# Mutating an antibody against a bacterial KaiB domain protein

The surface this antibody covers combines one face of a helix, the strands beside it and nearby loops. Here the target, a bacterial KaiB domain protein, presents a hydrophobic patch bordered by basic side chains on the helix and acidic ones near the end of a strand.

Target sequence: MSNYLLRLYITGNSLNSQRAIANLLKLCREELNNKYQVEIIDVLEEPARAEREKILVTPTLIKQLPPPLQRIIGDLSNRENVICGLDLIDQ

Starting antibody Fv: VH: QVQLVQSGAEVKKPGASVKVSCKASGYTFTDGIINWVRQAPGQGLEWMGNIGLRDGETNYNEKFKNRVTMTRDTSTSTVYMELSSLRSEDTAVYYCAREHLLSLGYWGQGTLVTVSS VL: DIVMTQSPDSLAVSLGERATINCKSSQSLLDEEYEEDHFTWYQQKPGQPPKLLIYWASIRSSGVPDRFSGSGSGTDFTLTISSLQAEDVAVYYCQNTLGGIGTFGGGTKVEIK

Computed backbone of the complex, before any changes:
Amino acid sequence: MSNYLLRLYITGNSLNSQRAIANLLKLCREELNNKYQVEIIDVLEEPARAEREKILVTPTLIKQLPPPLQRIIGDLSNRENVICGLDLIDQ
Amino acid sequence: QVQLVQSGAEVKKPGASVKVSCKASGYTFTDGIINWVRQAPGQGLEWMGNIGLRDGETNYNEKFKNRVTMTRDTSTSTVYMELSSLRSEDTAVYYCAREHLLSLGYWGQGTLVTVSS
Amino acid sequence: DIVMTQSPDSLAVSLGERATINCKSSQSLLDEEYEEDHFTWYQQKPGQPPKLLIYWASIRSSGVPDRFSGSGSGTDFTLTISSLQAEDVAVYYCQNTLGGIGTFGGGTKVEIK
Repeated sequence: MSNYLLRLYITGNSLNSQRAIANLLKLCREELNNKYQVEIIDVLEEPARAEREKILVTPTLIKQLPPPLQRIIGDLSNRENVICGLDLIDQ
Repeated sequence: QVQLVQSGAEVKKPGASVKVSCKASGYTFTDGIINWVRQAPGQGLEWMGNIGLRDGETNYNEKFKNRVTMTRDTSTSTVYMELSSLRSEDTAVYYCAREHLLSLGYWGQGTLVTVSS
Repeated sequence: DIVMTQSPDSLAVSLGERATINCKSSQSLLDEEYEEDHFTWYQQKPGQPPKLLIYWASIRSSGVPDRFSGSGSGTDFTLTISSLQAEDVAVYYCQNTLGGIGTFGGGTKVEIK
């Protein structure tokens, strides 16, 4: 049983950042149950990490695990696009 | 990389005032909110108030609002907390902390203020 | 004012065993706009400033080991250390963060049995 490792890159504590975090957590609770780990990275606080991961815009969500690595840009408000774009549920 | 460096320890007499400084580095100063939290010896954490660095707006814990003043100096990236009419029960370590994701993510090293006759 | 009540005041746990700390708030900390609990845990080791441990009730701060987990909602919150290590000896504080930074709990001291 693999856990999902999800990393959300944000810029500061803006309303856009808060919305993306809330949308991510709601999606995880509703679609992934307790089989996930979430990490929030603020590019203002960890710029070297964002640079290594090639984060060009925020918010950006990376599914690190399970492979393959996939990304979604935006505040995650369209949950079906996020689910499909990151292949979060085995079909 | 975010750092908060506070001024050194102070010894004061009852009735005096103390002004503790907190210098920020490692991010844009004007986008943050700095909080002050104190801890008396052997005791828990007590929130005193905060200041928005963009607008200088302050929110004070009701317990302290008549004795505390928080200010900022954007030219030096420094926040100040002044506590007046000091009493012996104000003996504590005073921390500044920067808000991060609606929590206190970065903390200064603390400033011991001792109030004794 | 929202009162944060931690229990127990102190806790002794053998290395490798589970530690559980509870915190109750006098009012719900659920943010109605975001539908998330604005609730935070801090760790304070002797002689150090507090360190952010868990925010939004369940999100681990960067660098916090996965043996730390937060759970609960509304008024009842729990911090769990699944396998206590020597470096986890500290005082743990909860905090109300609904509507901004609020009051702290009284702290729970965790020691090795």

Numbering is sequential along each chain. All structures and outcomes here are computed from models of the complex, and none is measured. Each mutant is built on, and compared with, the best design so far, called the reference.

## Heavy-chain L101Y, light-chain Y55K

Heavy-chain Leu101, in CDR-H3, nestles against target Ile10, Ile21 and Ile40 and makes a backbone hydrogen bond with Asn13. Light-chain Tyr55, in the framework, also meets target Ile40. Would swapping in L101Y and Y55K be an upgrade for binding?

Prediction: No, a large downgrade.

The mutant has no reliable docked position. Tyrosine may crowd the hydrophobic patch, or lysine may bring an unwelcome charge to it.

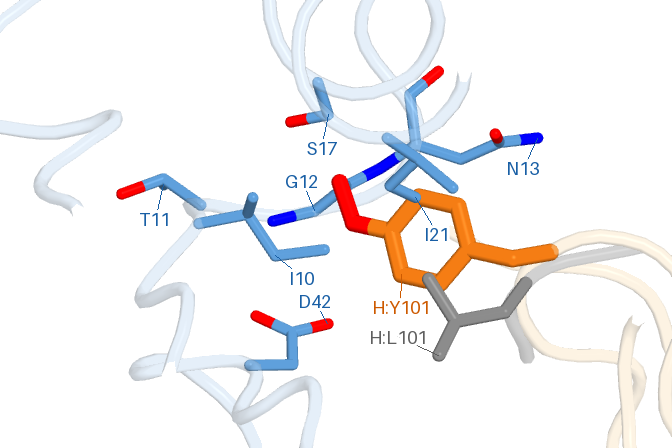
Heavy-chain L101Y near target Ile10, Asn13 and Ile21, with the old side chain gray, the new one orange and target residues blue. Here and below, any dashes link polar atoms that lie close in one sampled model; the text follows the consensus of the predictions, so the two can differ.

## Light-chain E36D and Y55F

Light-chain Glu36, in CDR-L1, lies against target Ala22 and Leu25 and forms a salt bridge with Arg29. Light-chain Tyr55 touches target Ile40. Would E36D and Y55F help or hurt the interaction?

Prediction: Hurt, badly.

No convincing complex emerges. Aspartate keeps the charge but may lack the reach, and the lost tyrosine hydroxyl could also matter.

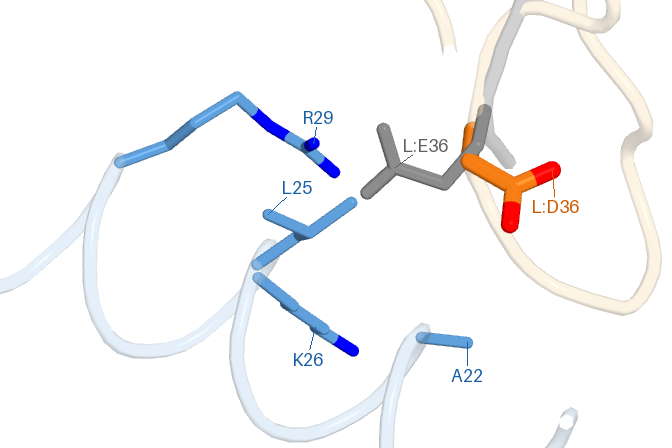
Light-chain E36D beside target Ala22, Leu25 and Arg29.

## Heavy-chain R98H and L101D, light-chain E36F

Heavy-chain Arg98, in CDR-H3, pairs with target Glu45, and light-chain Glu36 with target Arg29. Heavy-chain Leu101 covers the target's isoleucines. Would this mutant outcompete the reference?

Prediction: No, plausibly it would lose heavily.

Its placement is uncertain. Removing salt bridges while putting a carboxylate against a hydrophobic surface is probably costly.

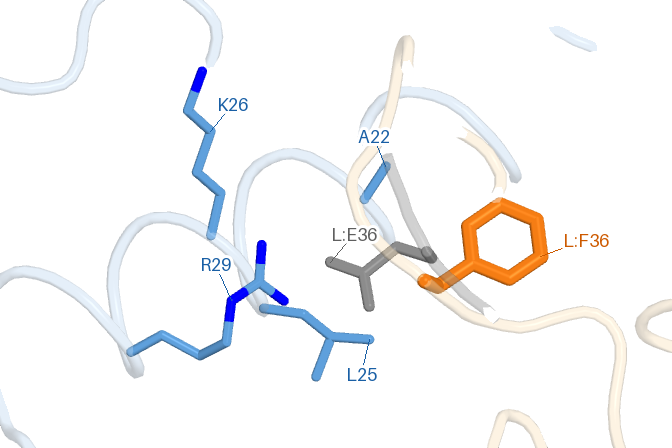
Light-chain E36F, overlaid on the reference pose, near target Leu25 and Arg29.

## Heavy-chain L101W, light-chain Y34T and E36K

Light-chain Tyr34, in CDR-L1, rests on target Gln18 and Ala22. Heavy-chain Leu101 sits on the isoleucines, and light-chain Glu36 pairs with target Arg29. Do these mutations leave affinity intact?

Prediction: No, affinity drops.

Without a dependable pose, the cause is speculative: tryptophan may be too large, threonine too short, or lysine repelled by target Arg29.

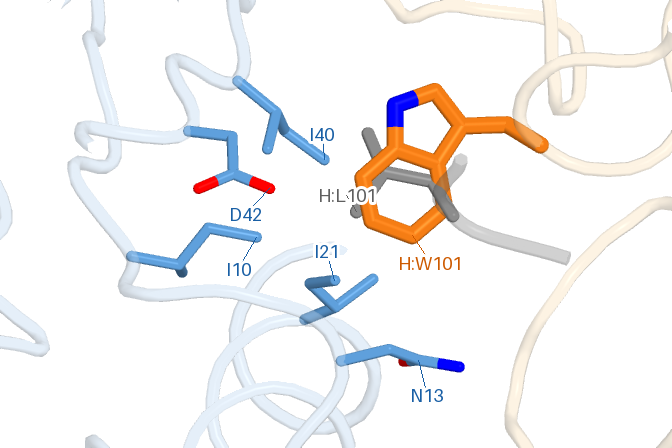
Heavy-chain L101W among target Ile10, Ile21 and Ile40.

## Light-chain Y34L, I59L and G100L

Light-chain Tyr34 meets target Gln18 and Ala22, and light-chain Ile59, in CDR-L2, meets target Leu25 and Ile40. Light-chain Gly100, in CDR-L3, has no consistent partner. Can leucines at all three positions out-bind the reference?

Prediction: Yes, by a wide margin.

This mutant becomes the reference. Light-chain Leu34 adds target Arg19 to its contacts, light-chain Leu59 adds target Val38, and heavy-chain Asp31 now reaches target Leu44. Light-chain Leu100 finds no partner. A better fit along helix and strand is plausible, though no single mutation can take the credit.

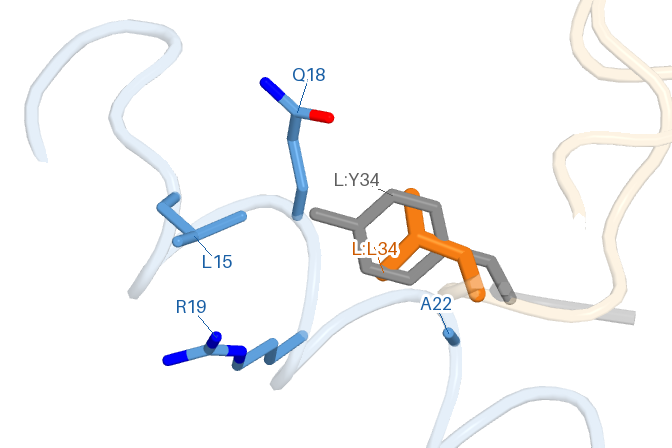
Light-chain Y34L beside target Gln18, Arg19 and Ala22.

## Heavy-chain H100K, light-chain E32S and E36Q

Heavy-chain His100, in CDR-H3, hydrogen-bonds to target Glu45. Light-chain Glu36 pairs with target Arg29, while light-chain Glu32 has no regular contact. Suppose all three are swapped: is that an upgrade?

Prediction: No, a steep downgrade.

Heavy-chain Lys100 gains a salt bridge to target Glu45, but light-chain Gln36 loses the one to target Arg29, and heavy-chain Leu101 slips off target Ile10. The new charge pair apparently cannot cover the losses.

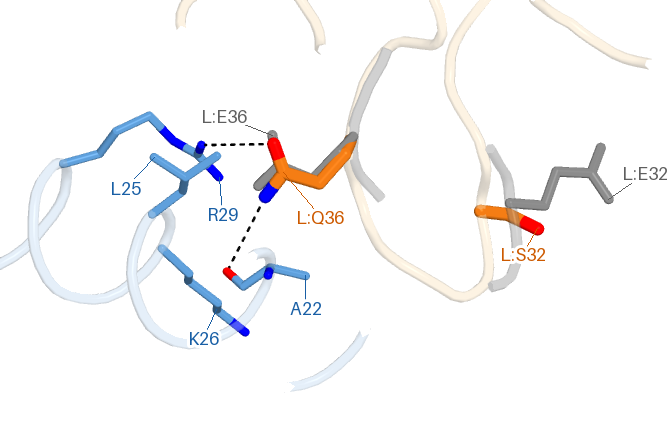
Light-chain E36Q and E32S with target Ala22, Leu25 and Arg29.

## Heavy-chain Y27D and Y106W, light-chain Y55F

Heavy-chain Tyr106, in CDR-H3, hydrogen-bonds to target Glu45, which heavy-chain Tyr27 grazes from CDR-H1. Light-chain Tyr55 now only brushes target Ile40. Would these mutations help or hurt?

Prediction: Hurt.

Light-chain Phe55 settles against target Ile40. However, heavy-chain Trp106 touches target Glu45 without a hydrogen bond, heavy-chain Asp27 has no partner, and heavy-chain Arg98 loses its salt bridge. A looser hold on target Glu45 is a likely cause.

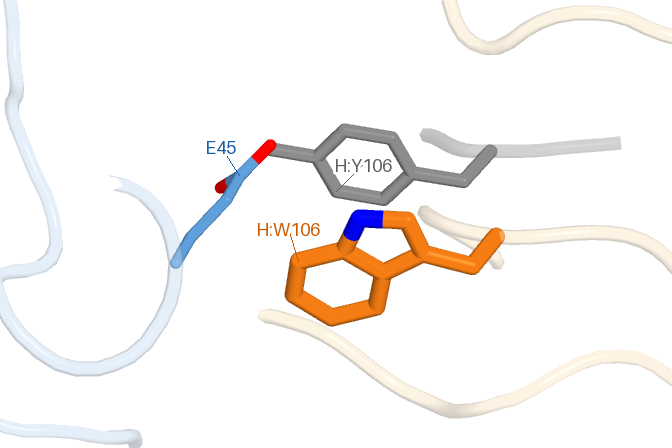
Heavy-chain Y106W beside target Glu45.

## Heavy-chain G26Y, light-chain E36Q and Y55N

Heavy-chain Gly26, in CDR-H1, skims target Glu45, and light-chain Tyr55 skims target Ile40. Light-chain Glu36 pairs with target Arg29. Would this mutant outcompete the reference?

Prediction: No, plausibly it would trail far behind.

Heavy-chain Tyr26 reaches target Pro47, while light-chain Asn55 disengages. Light-chain Gln36 trades the salt bridge for a hydrogen bond to the backbone of target Ala22, and heavy-chain Leu101 stops packing against target Ile10 and Asn13. Gains at the rim seem not to repay central losses.

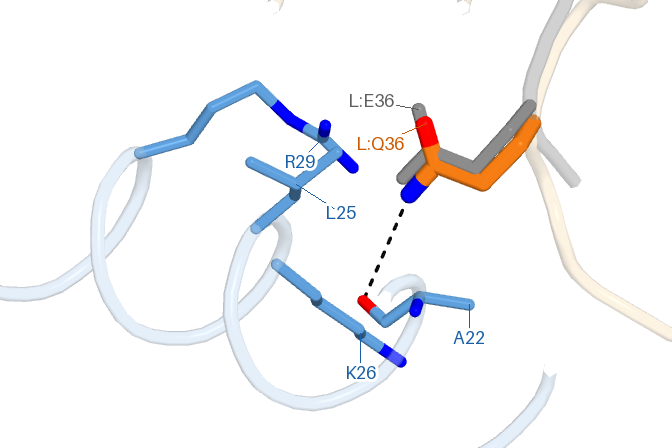
Light-chain E36Q near target Ala22, Leu25 and Arg29.

## Heavy-chain L102S, light-chain L34S and E36D

Heavy-chain Leu102, in CDR-H3, grazes target Asn13. Light-chain Leu34 and Glu36 line the target helix from Gln18 to Arg29. Does shortening all three leave affinity intact?

Prediction: No, affinity drops sharply.

The antibody cannot be placed reliably. Small polar side chains probably give up too much packing along the helix.

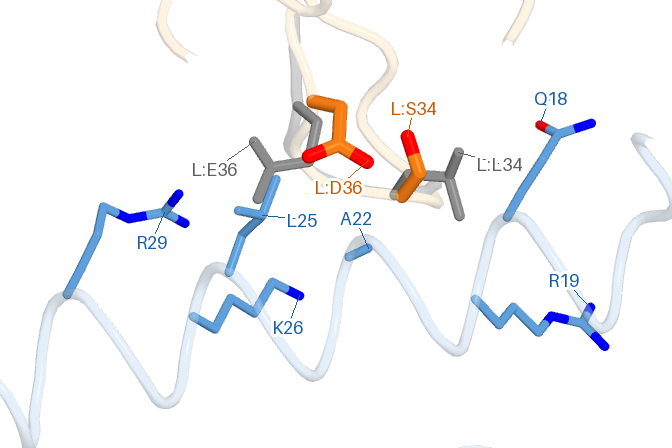
Light-chain E36D and L34S, overlaid on the reference pose, with target Gln18, Ala22 and Arg29.

## Heavy-chain L101M, light-chain R60N

Heavy-chain Leu101 contacts target Ile10, Asn13, Ile21 and Ile40. Light-chain Arg60, in CDR-L2, just reaches target Gln37 and Val38. Can this mutant out-bind the reference?

Prediction: No, it falls short.

Heavy-chain Met101 loses target Ile40 but keeps the rest, and light-chain Asn60 makes no lasting contact. Branched leucine may fit better than flexible methionine, though either mutation could be responsible.

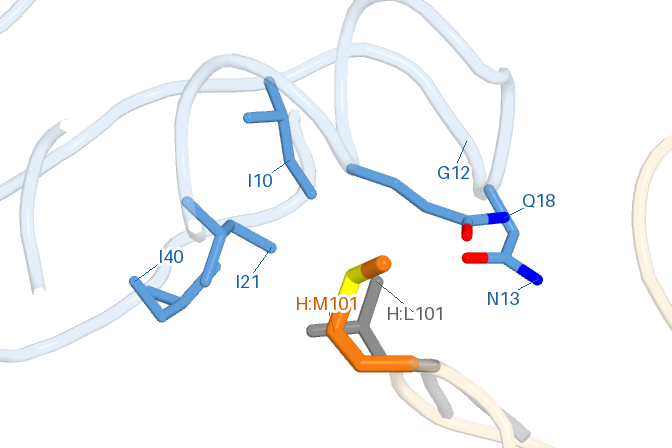
Heavy-chain L101M among target Ile10, Asn13, Ile21 and Ile40.

## Heavy-chain L102R, light-chain L30V and T97A

Heavy-chain Leu102 lightly touches target Asn13. Light-chain Leu30 (CDR-L1) and Thr97 (CDR-L3) have no persistent target contacts. Would replacing these three be an upgrade?

Prediction: Yes, an upgrade.

The mutations carry forward into the reference. None of the new side chains steadily engages the target, so their contacts do not explain the gain. The effect may be indirect: heavy-chain His100 shifts its hydrogen bond from target Glu45 to Asp42, and light-chain Asp66 gains one to target Gln37.

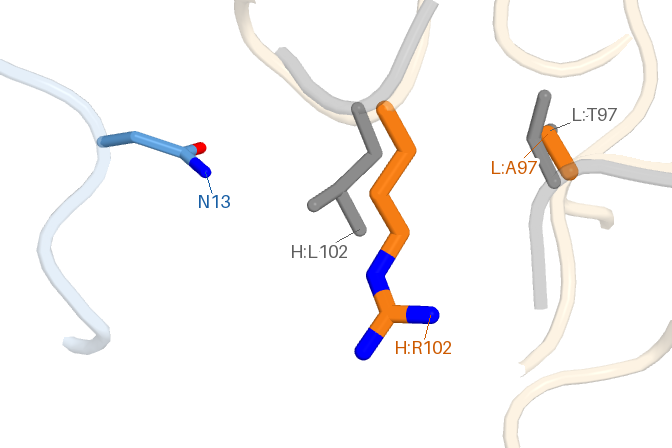
Heavy-chain L102R and light-chain T97A with target Asn13.

## Light-chain E33D, S58I and S61A

Light-chain Glu33, in CDR-L1, forms a salt bridge with target Arg19. Light-chain Ser58 and Ser61, in CDR-L2, lack target partners. Would these mutations help or hurt?

Prediction: Neither, really.

Light-chain Asp33 loses the bridge, light-chain Ile58 meets target Leu25, and light-chain Ala61 stays uninvolved. Gains and losses may cancel, and the reference stands.

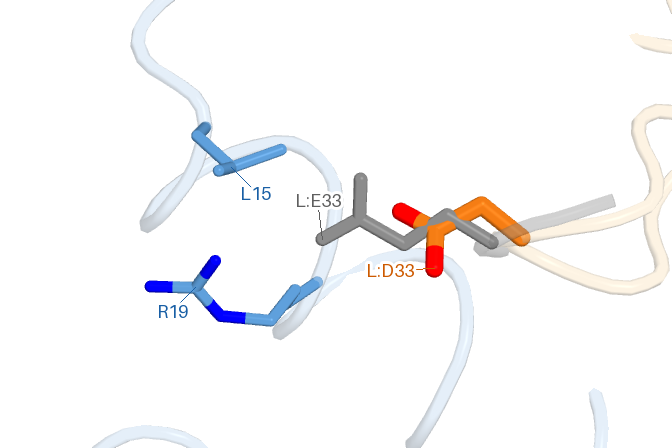
Light-chain E33D near target Leu15 and Arg19.

## Light-chain E32S and E33D

Light-chain Glu32 has no firm contact, whereas its neighbor Glu33 pairs with target Arg19. Would E32S with E33D outcompete the reference?

Prediction: Plausibly not; they look evenly matched.

Neither new residue holds the target, and neither is kept. The bridge to target Arg19 again seems dispensable, although both E33D mutants gain a possibly compensating hydrogen bond from heavy-chain Tyr106 to target Glu45.

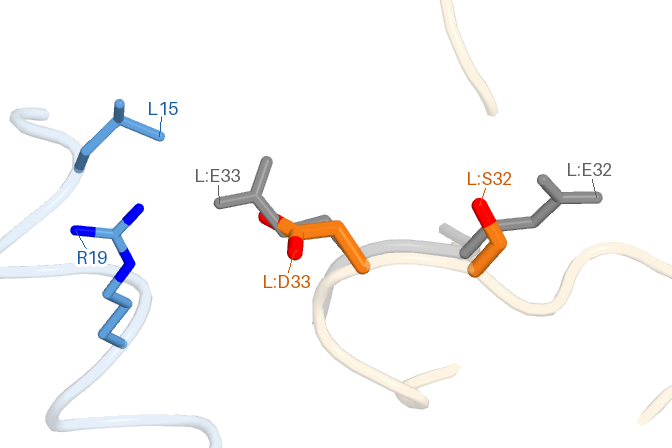
Light-chain E33D and E32S with target Leu15 and Arg19.

## Heavy-chain R98D and H100N, light-chain L59K

Heavy-chain Arg98 and His100 together engage target Glu45 and Asp42. Light-chain Leu59 covers target Leu25, Val38 and Ile40. Does affinity survive these mutations intact?

Prediction: No, it falls steeply.

No trustworthy pose remains. Aspartate facing an acidic edge and lysine facing a hydrophobic patch are both likely mismatches.

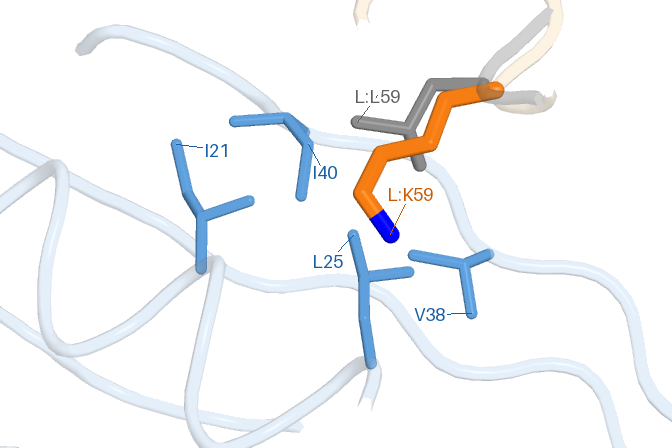
Light-chain L59K, overlaid on the reference pose, near target Leu25, Val38 and Ile40.

## Light-chain E36W and H38M

Light-chain Glu36 touches target Ala22 and Leu25 and pairs with Arg29. Light-chain His38, also in CDR-L1, brushes target Gln18. Can E36W with H38M out-bind the reference?

Prediction: Yes, it can.

This mutant takes over as the reference. Light-chain Trp36 lies across target Leu25, Lys26 and Arg29, while light-chain Met38 has no stable contact. Heavy-chain Arg102 and Tyr106 gain hydrogen bonds to target Gln18 and Glu45, respectively.

Lysine and arginine have long hydrocarbon stems that a broad ring can cover. That packing may outweigh the lost salt bridges to target Lys26 and Arg29, though H38M could contribute too.

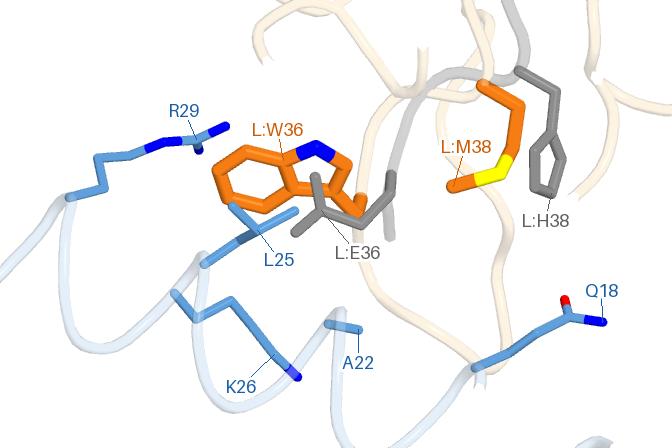
Light-chain E36W and H38M with target Gln18, Leu25, Lys26 and Arg29.

## Heavy-chain R98N, light-chain L34Q and W36Y

Heavy-chain Arg98 pairs with target Glu45, while light-chain Leu34 and Trp36 cover the target helix from Gln18 to Arg29. Suppose all three change: is that an upgrade?

Prediction: No, a downgrade.

Light-chain Tyr36 keeps the packing and adds a hydrogen bond to target Arg29. The cost more likely lies with heavy-chain Asn98, which releases target Glu45, or light-chain Gln34, which loses target Arg19 and Ala22.

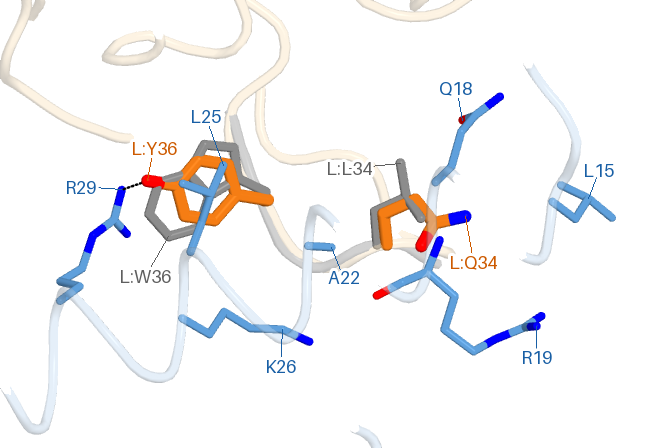
Light-chain L34Q and W36Y with target Arg19, Ala22, Lys26 and Arg29.

## Light-chain W36T and Y55L

Light-chain Trp36 spans target Leu25, Lys26 and Arg29, and light-chain Tyr55 grazes target Ile40. Would W36T and Y55L help or hurt?

Prediction: Hurt.

Light-chain Thr36 only skims target Ala22, and light-chain Leu55 has no regular contact. Light-chain Glu35 regains its salt bridge to target Lys26, apparently too little to replace the ring's packing.

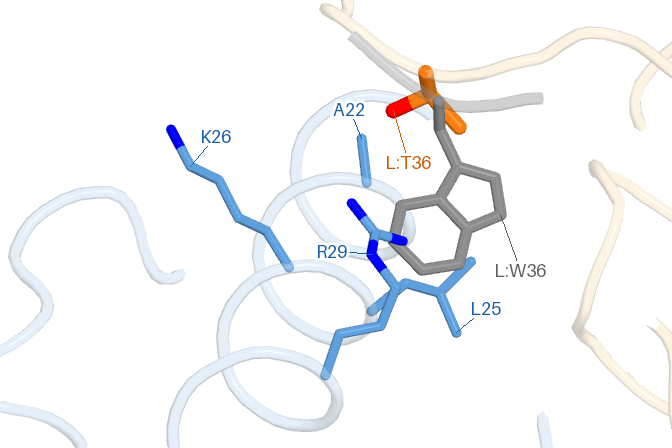
Light-chain W36T beside target Ala22, Leu25, Lys26 and Arg29.

## Heavy-chain R98A and L101N, light-chain L34M

Heavy-chain Arg98 pairs with target Glu45, heavy-chain Leu101 sits on target Ile10, Asn13 and Ile21, and light-chain Leu34 lines the helix. Would this mutant outcompete the reference?

Prediction: No, plausibly it would lose by a lot.

Heavy-chain Ala98 drops the salt bridge, and heavy-chain Asn101 retains only the backbone hydrogen bond with target Asn13. Light-chain Met34 keeps its packing, though not the backbone hydrogen bond with target Lys26. The heavy-chain losses probably dominate.

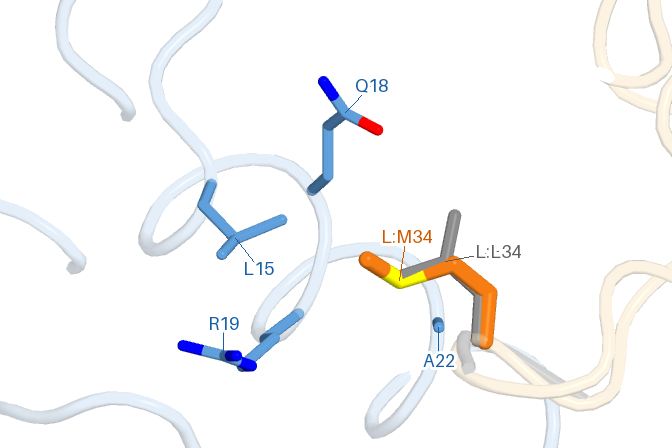
Light-chain L34M near target Gln18, Arg19 and Ala22.

## What this target wants from a binder

The best design overall carries heavy-chain L102R and light-chain L30V, Y34L, E36W, H38M, I59L, T97A and G100L. Its interface is confidently modelled, and it is predicted to bind far better than the starting antibody.

Final sequence: VH: QVQLVQSGAEVKKPGASVKVSCKASGYTFTDGIINWVRQAPGQGLEWMGNIGLRDGETNYNEKFKNRVTMTRDTSTSTVYMELSSLRSEDTAVYYCAREHLRSLGYWGQGTLVTVSS VL: DIVMTQSPDSLAVSLGERATINCKSSQSLVDEELEWDMFTWYQQKPGQPPKLLIYWASLRSSGVPDRFSGSGSGTDFTLTISSLQAEDVAVYYCQNALGLIGTFGGGTKVEIK

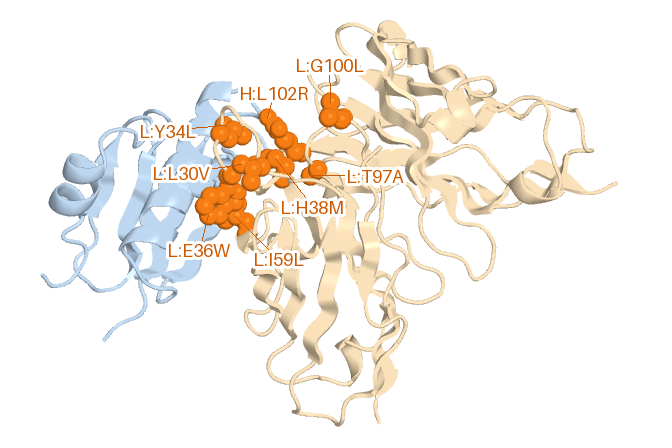
The final complex, with the target pale blue, the binder pale orange and side chains that differ from the start as orange spheres.

Every mutant changes several residues, so preferences at single positions are inferences. On the hydrophobic patch, the predictions favor leucines: heavy-chain Leu101 against target Ile10 and Ile21, and light-chain Leu59 against target Leu25, Val38 and Ile40. Light-chain Trp56, never mutated, covers the adjoining helix.

Along that helix, they favor light-chain Leu34 over target Ala22, and light-chain Trp36 across target Leu25, Lys26 and Arg29, with light-chain Asp37 supplying a salt bridge to that arginine. At the acidic edge, they favor a positive charge and hydrogen-bond donors: heavy-chain Arg98 and Tyr106 for target Glu45, and heavy-chain His100 for target Asp42.

The predictions argue against putting charges on the hydrophobic patch, or small polar residues at light-chain positions 34 and 36. Every mutant that replaces heavy-chain Arg98 or Leu101 fares worse. So does every one that replaces light-chain Tyr55, although its modest contact does little to explain why.